# Mutating a minibinder against a MOSC domain-containing protein

The target is a MOSC domain-containing protein from Roseobacteraceae.

Target sequence: MNNGKLLYIHTAVRTGRPMVSHESAIAVADAGLEGDRYLKGDGRFSRSPGSRDVTLFENEVLEALKKEHGLELQPNEHRRNLTTEGVALAQLVGKTFTVGAVTLEGLRPCNTCRFLNVASRKQVSVPLADRAGLICRVVKGGTINVSDPIKQR

Starting binder sequence: MKEPFDDLQVIFESDSKDDFLNVAENVSDEIEFLREEGDKKTVKQLKDIRKVFEKYDKKVYKAKPSEVPKILKKVRKEMRKVMKKNGLDKFLPN

Predicted structure:
């Protein structure tokens, strides 16, 4: 609630392509981040708008993987769009919150799946169980920037 | 090593809307990934599976939680047929 901060922004033009780091990105309501695979890919599988616009991951989980399991997973390797600090993402399911000027809704936890292990080239499914990130809808678009505050309303 | 089809078991075991949506998303992600790898056979199988998700995804997304089990019963019936047609019987639950 109080100390939320956006640490990293990553996108990929297509699934399977490397995640690219940004200092800022444009979020589009009910669509996703400009240039990201979720925004461009939604039309391919006929998903309802807003069903997976942007994904968040706690930086603290990366730290815990190293401490608890000796696994070094980098922010671009978890393949979520927004790496956060100071926010318990599991508590945001079903709630609205802001990242800078952008309003997001927490929809559901991210799963760990075979694709994540393959794409990251690491065995992360079990260590990440129940803490693999948050799938969100973009409610109000705008520009997001690294270091933007994250606040629950 | 896990197979591209292992997550489909969740569709048969869970009445959760979230689980349905997550598996559907994973199937689409697998198609894009495996197309880049050139695995044409697996991509064709997953595209047939994706058609079942595409038929029901809007209904499931908009459904109240109490309505989801009825929709998933239809999904499972169609999914079994598609998986058998594609030679994926070993991934079906009892």
């Amino acid at each position: 609630m109080n100390n939320g901060k956006l640490l990293y922004i990553h996108t990929a033009v297509r699934t399977g392509r490397p995640m690219v780091s940004h200092e800022s990105a444009i979020a589009v309501a009910d669509a996703g981040l400009e240039g990201d695979r979720y925004l461009k890919g939604d039309g391919r599988f006929s998903r309802s708008p807003g069903s997976r616009d942007v994904t968040l991951f706690e930086n603290e989980v990366l730290e815990a993987l190293k401490k608890e399991h000796g696994l070094e997973l980098q922010p671009n390797e978890h393949r979520r769009n927004l790496t956060t600090e100071g926010v318990a993402l599991a508590q945001l399911v079903g709630k609205t919150f802001t990242v800078g000027a952008v309003t997001l809704e927490g929809l559901r936890p991210c799963n760990t799946c075979r694709f994540l292990n393959v794409a990251s080239r690491k065995q992360v499914s079990v260590p990440l169980a129940d803490r693999a990130g948050l799938i969100c809808r973009v409610v109000k678009g705008g520009t997001i920037n690294v270091s933007d505050p994250i606040k629950q309303r | 090593m896990k197979e591209p089809f292992d997550d489909l078991q969740v569709i048969f075991e869970s009445d959760s809307k979230d689980d349905f949506l997550n598996v559907a998303e994973n199937v689409s992600d697998e198609i894009e990934f495996l197309r880049e790898e050139g695995d044409k056979k697996t991509v064709k199988q997953l595209k047939d599976i994706r058609k079942v998700f595409e038929k029901y995804d809007k209904k499931v997304y908009k459904a109240k939680p109490s309505e989801v089990p009825k929709i998933l019963k239809k999904v499972r019936k169609e999914m079994r047929k598609v998986m058998k047609k594609n030679g994926l019987d070993k991934f079906l639950p009892n």

Every structure and every effect on binding described here comes from computation, not from a measurement at the bench.

## E to Y at position 25

The binder's E25, on helix 2, lies against the target's R52 and forms salt bridges with it and R108. What happens if it becomes tyrosine?

The design ranks worse than the start, which remains the working design. The complex cannot be modelled reliably, so the new contacts are unknown. A bulky, neutral ring is probably a poor substitute for a negative charge between arginines.

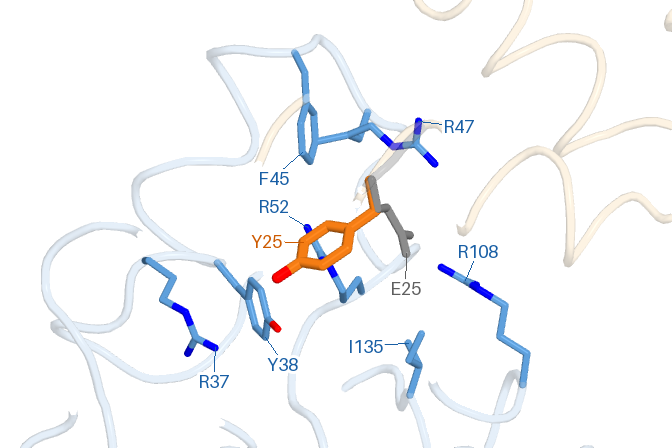
E to Y at position 25, laid onto the earlier pose, with the old side chain gray, the new one orange and target residues, including R52 and R108, blue. In every panel, a dashed line is a polar contact in that particular model; the text goes by what most predictions agree on, which may be fewer bonds.

## E to Y at position 25 and E to H at position 32

What if that tyrosine comes with histidine in place of the binder's E32, which rests on the target's T15?

This pair also ranks worse, with no dependable placement on the target. Losing the E25 salt bridges could be explanation enough, and the histidine's own effect is unknown.

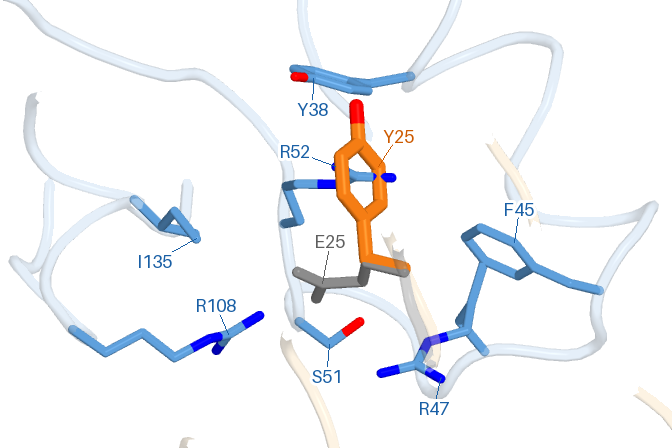
E to Y at position 25, overlaid on the earlier pose near the target's F45, R52 and R108.

## N to L at position 26

The binder's N26 sits against C113 in a target loop. How does leucine, similar in size but nonpolar, fare there?

The mutation is predicted to be harmful. Its contacts are uncertain, but the result suggests that asparagine's polar amide or flatter shape suits this loop.

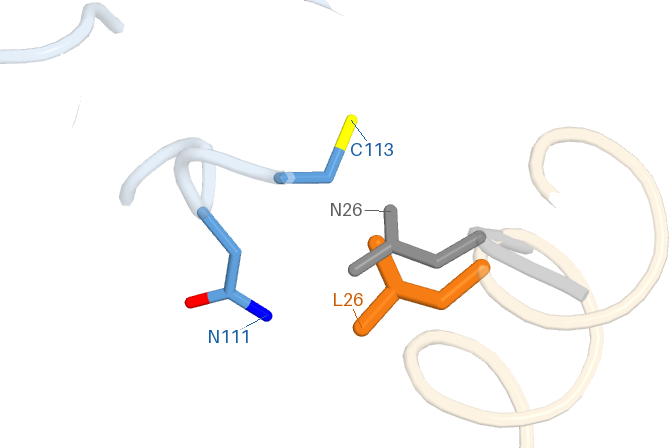
N to L at position 26, beside the target's N111 and C113.

## N to R at position 22 and L to W at position 34

The binder's N22 hydrogen-bonds to the target's R108 and the backbone of P109, and touches N111. Binder L34 only grazes target R114. What do arginine at 22 and tryptophan at 34 do together?

They are predicted to destabilize the complex, and no clear arrangement emerges. A long, positive side chain beside the target's R108 is a plausible cause, though either mutation could be responsible.

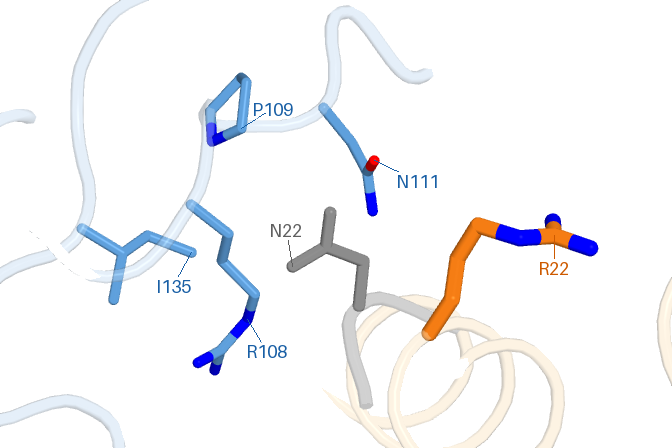
N to R at position 22, with the target's R108, P109 and N111.

## E to Q at position 36

The binder's E36 makes a salt bridge with the target's R14. Does it matter if glutamine keeps the shape and drops the charge?

The mutation is predicted to be harmless, but it ranks about the same and is not kept. Q36 hydrogen-bonds to the backbone of the target's T15 and touches R17, while binder D57 gains a salt bridge with target R47. These contacts may offset the lost one.

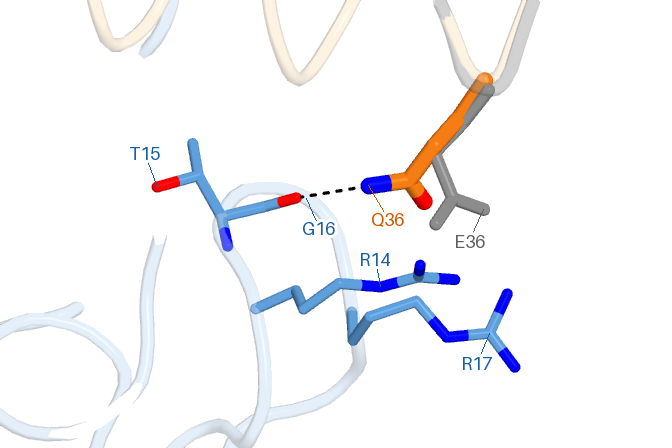
E to Q at position 36, along target residues R14 to R17.

## D to S at position 29

The binder's D29 pairs its charge with the target's R52. What follows when a small, neutral serine replaces it?

The predicted effect is negative, and the binder's placement becomes uncertain. Serine cannot form a salt bridge, so charge pairing around the target's R52 probably matters.

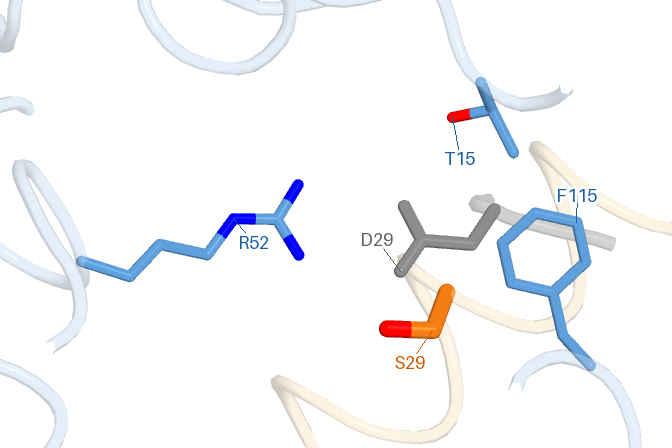
D to S at position 29, near the target's T15, R52 and F115.

## E to Y at position 25 and D to P at position 57

Binder E25 bridges the target's R52 and R108, while binder D57, on helix 3, just brushes target F45. How do tyrosine at 25 and proline at 57 compare?

The design ranks worse and gives no trustworthy model. Proline may disturb helix 3, but the tyrosine is already unfavorable alone, so this says little about position 57.

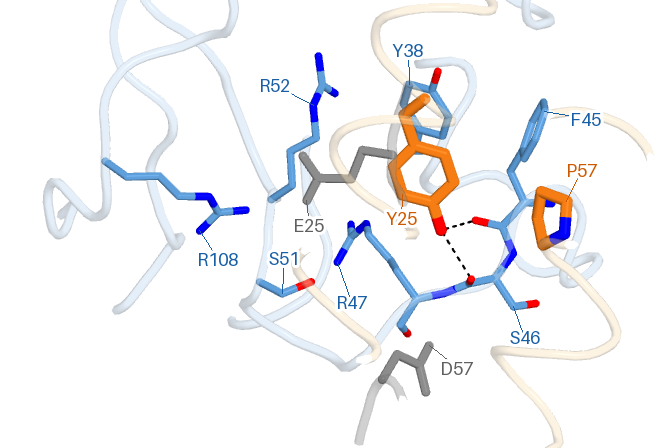
E to Y at position 25 and D to P at position 57, with the target's F45, R52 and R108.

## E to W at position 30

The binder's E30 forms a salt bridge with R114 on a target helix. What comes of exchanging that charge for tryptophan?

The mutation is predicted to stabilize the complex greatly, and this becomes the working design. W30 lies against the target's R114, F115 and V118. The contacts of binder helix 1 shift too: E3 and D6 replace K2 and P4 against target R114, and D7 meets target C113.

The broad ring probably covers nonpolar surface that glutamate cannot. Arginine can be part of such a surface, since its carbon chain and flat tip both sit well against aromatic rings.

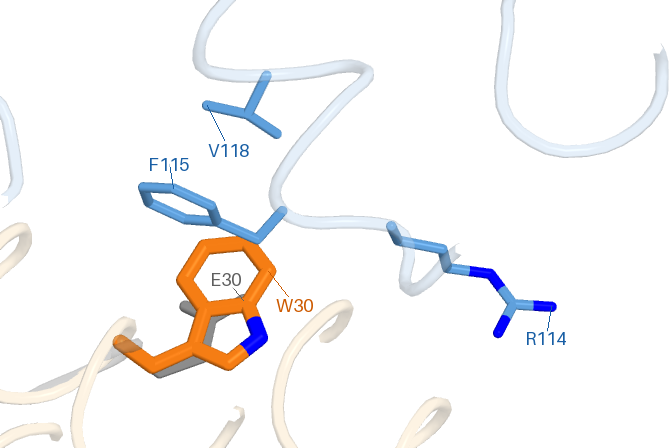
E to W at position 30, with the target's R114, F115 and V118.

## R to E at position 35 and D to W at position 57

In the working design, R35 has no lasting contact with the target, while D57 touches the target's F45 and hydrogen-bonds to S48. What if they become glutamate and tryptophan, respectively?

The predicted effect is positive, and both mutations are carried forward. W57 rests on the target's F45 and S48 and keeps a hydrogen bond to S48, while E35 makes no consistent contact. Wider aromatic packing may help, as may a more negative binder facing an arginine-rich site. Neither mutation appears alone, so the credit cannot be divided.

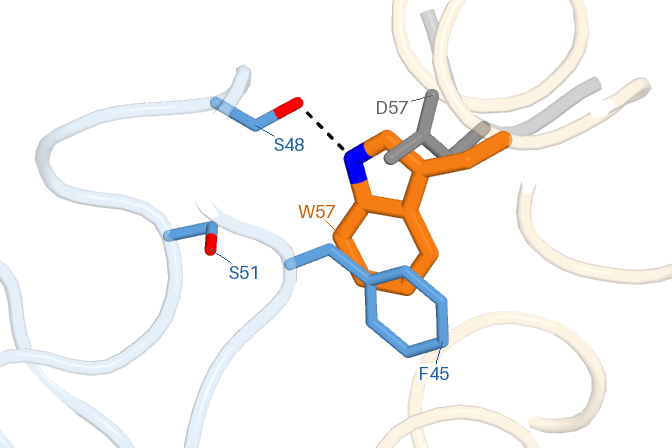
D to W at position 57, beside the target's F45, S48 and S51.

## N to F at position 22

The binder's N22 still hydrogen-bonds to the target's R108 and P109 backbone and leans on N111. How does an aromatic ring, phenylalanine, do here?

It ranks far worse than the working design, with no reliable binding geometry. The likely reason is that phenylalanine needs more room and cannot replace the amide's hydrogen bonds.

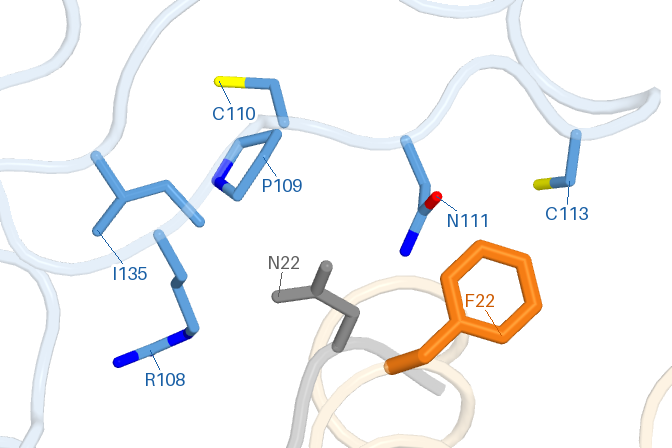
N to F at position 22, near the target's R108, P109 and N111.

## E to Y at position 25 and F to T at position 33

Binder E25 now touches the target's F45 as well as bridging R52 and R108. Binder F33 lies on the target's G16, F115 and V118. What do tyrosine at 25 and threonine at 33 bring?

The pair is predicted to be very harmful, and its contacts cannot be assigned. It presumably gives up both charge pairing and nonpolar packing, though the share due to threonine is unknown.

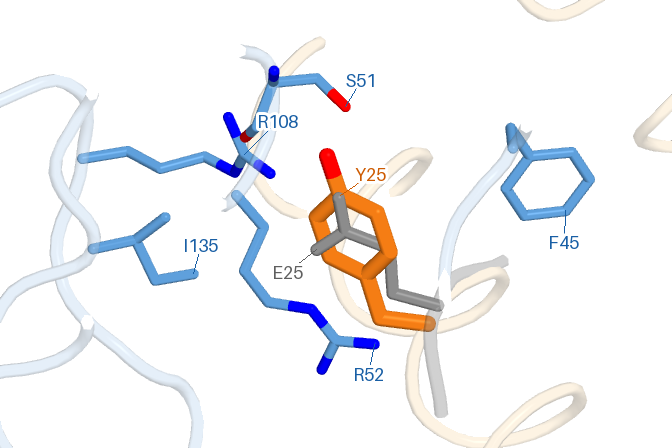
E to Y at position 25, superimposed on the earlier pose with the target's F45, R52 and R108.

## K to V at position 58

The binder's K58, on helix 3, makes only glancing contact with the target's R47. Does valine change anything?

It is predicted to destabilize the complex severely, leaving no convincing model. The contacts do not explain this. Valine's branched side chain is less suited to helices than lysine's, but that is only a possible cause.

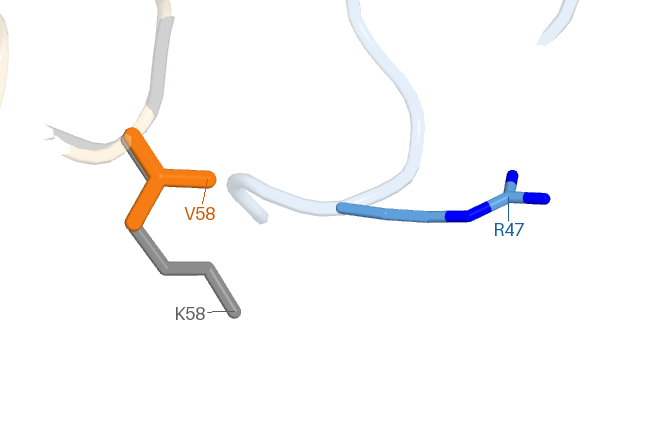
K to V at position 58, laid onto the earlier pose beside the target's R47.

## E to D at position 36

In the working design, E36 now makes its salt bridge with the target's R17. What if aspartate holds the same charge on a shorter side chain?

The design ranks better and becomes the working design. D36 pairs with the target's R14 instead. Glutamate also reaches R14 in the starting design, where glutamine does about as well, so the gain may reflect a better-placed, less flexible side chain more than the mere presence of a salt bridge.

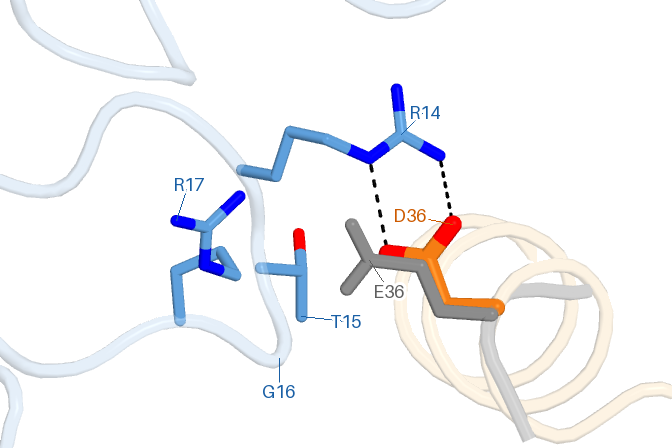
E to D at position 36, with the target's R14, T15, G16 and R17.

## A to L at position 24

The binder's small A24, on helix 2, touches the target's F45. What does a larger nonpolar side chain, leucine, do against that ring?

The predicted effect is negative, so alanine stays. L24 still touches F45, but the binder's R50 and F53 lose contact with it, and binder E25 loses a backbone hydrogen bond to target R52. The extra bulk seems to crowd out its neighbors.

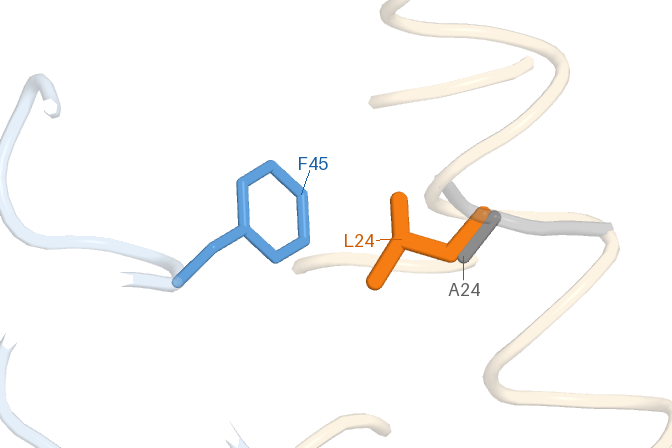
A to L at position 24, next to the target's F45.

## N to W at position 22

And what if tryptophan replaces the binder's N22, with its hydrogen bonds to the target's R108 and P109 backbone and its contact with N111?

The design ranks far worse and cannot be placed with confidence. As with phenylalanine, and with arginine in its paired design, the result fits a site that prefers a compact hydrogen-bonding group.

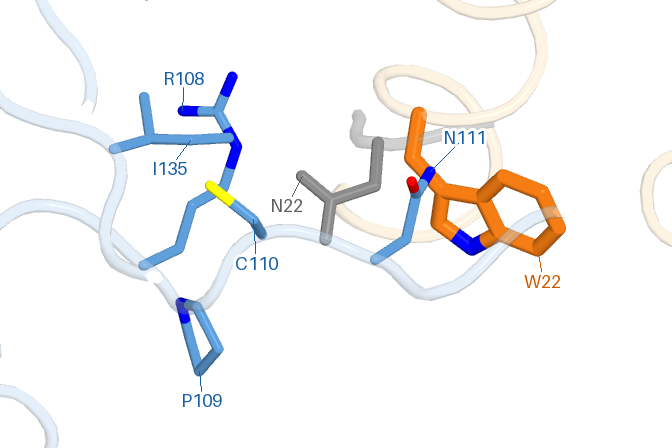
N to W at position 22, with the target's R108, P109 and N111.

## What the target wants from a binder

The best design ranks far better than the start and has a confidently predicted interface. It carries E to W at position 30, R to E at position 35, E to D at position 36 and D to W at position 57.

Final binder sequence: MKEPFDDLQVIFESDSKDDFLNVAENVSDWIEFLEDEGDKKTVKQLKDIRKVFEKYWKKVYKAKPSEVPKILKKVRKEMRKVMKKNGLDKFLPN

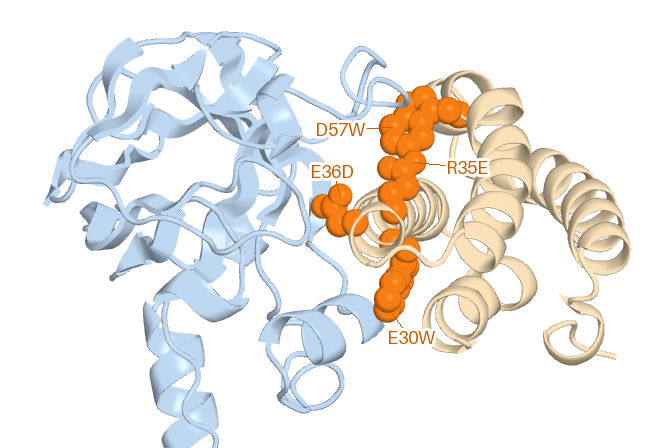
The whole final complex, with the target pale blue, the binder pale orange and side chains that differ from the start as orange spheres.

The predictions favor acidic side chains along binder helix 2, facing the target's arginines. E25 and D29 serve the region around target R52 and R108, while E32 and a short D36 meet target R14. Compact amides are favored at binder positions 22 and 26, against the target's stretch from R108 to C113.

Aromatic side chains suit two regions in the models. Binder W30, the clearest single gain, joins F33 on the target's F115 and V118, with helix 1 alongside at target R114. On helix 3, binder F53 and W57 lie against target F45, with a small A24 apparently leaving them room, although W57 is supported only in combination with E35.

The predictions argue against bulk at binder positions 22 and 24, leucine at 26, and trading the acids at 25 and 29 for tyrosine and serine. They also favor lysine over valine at 58, even though that position scarcely meets the target.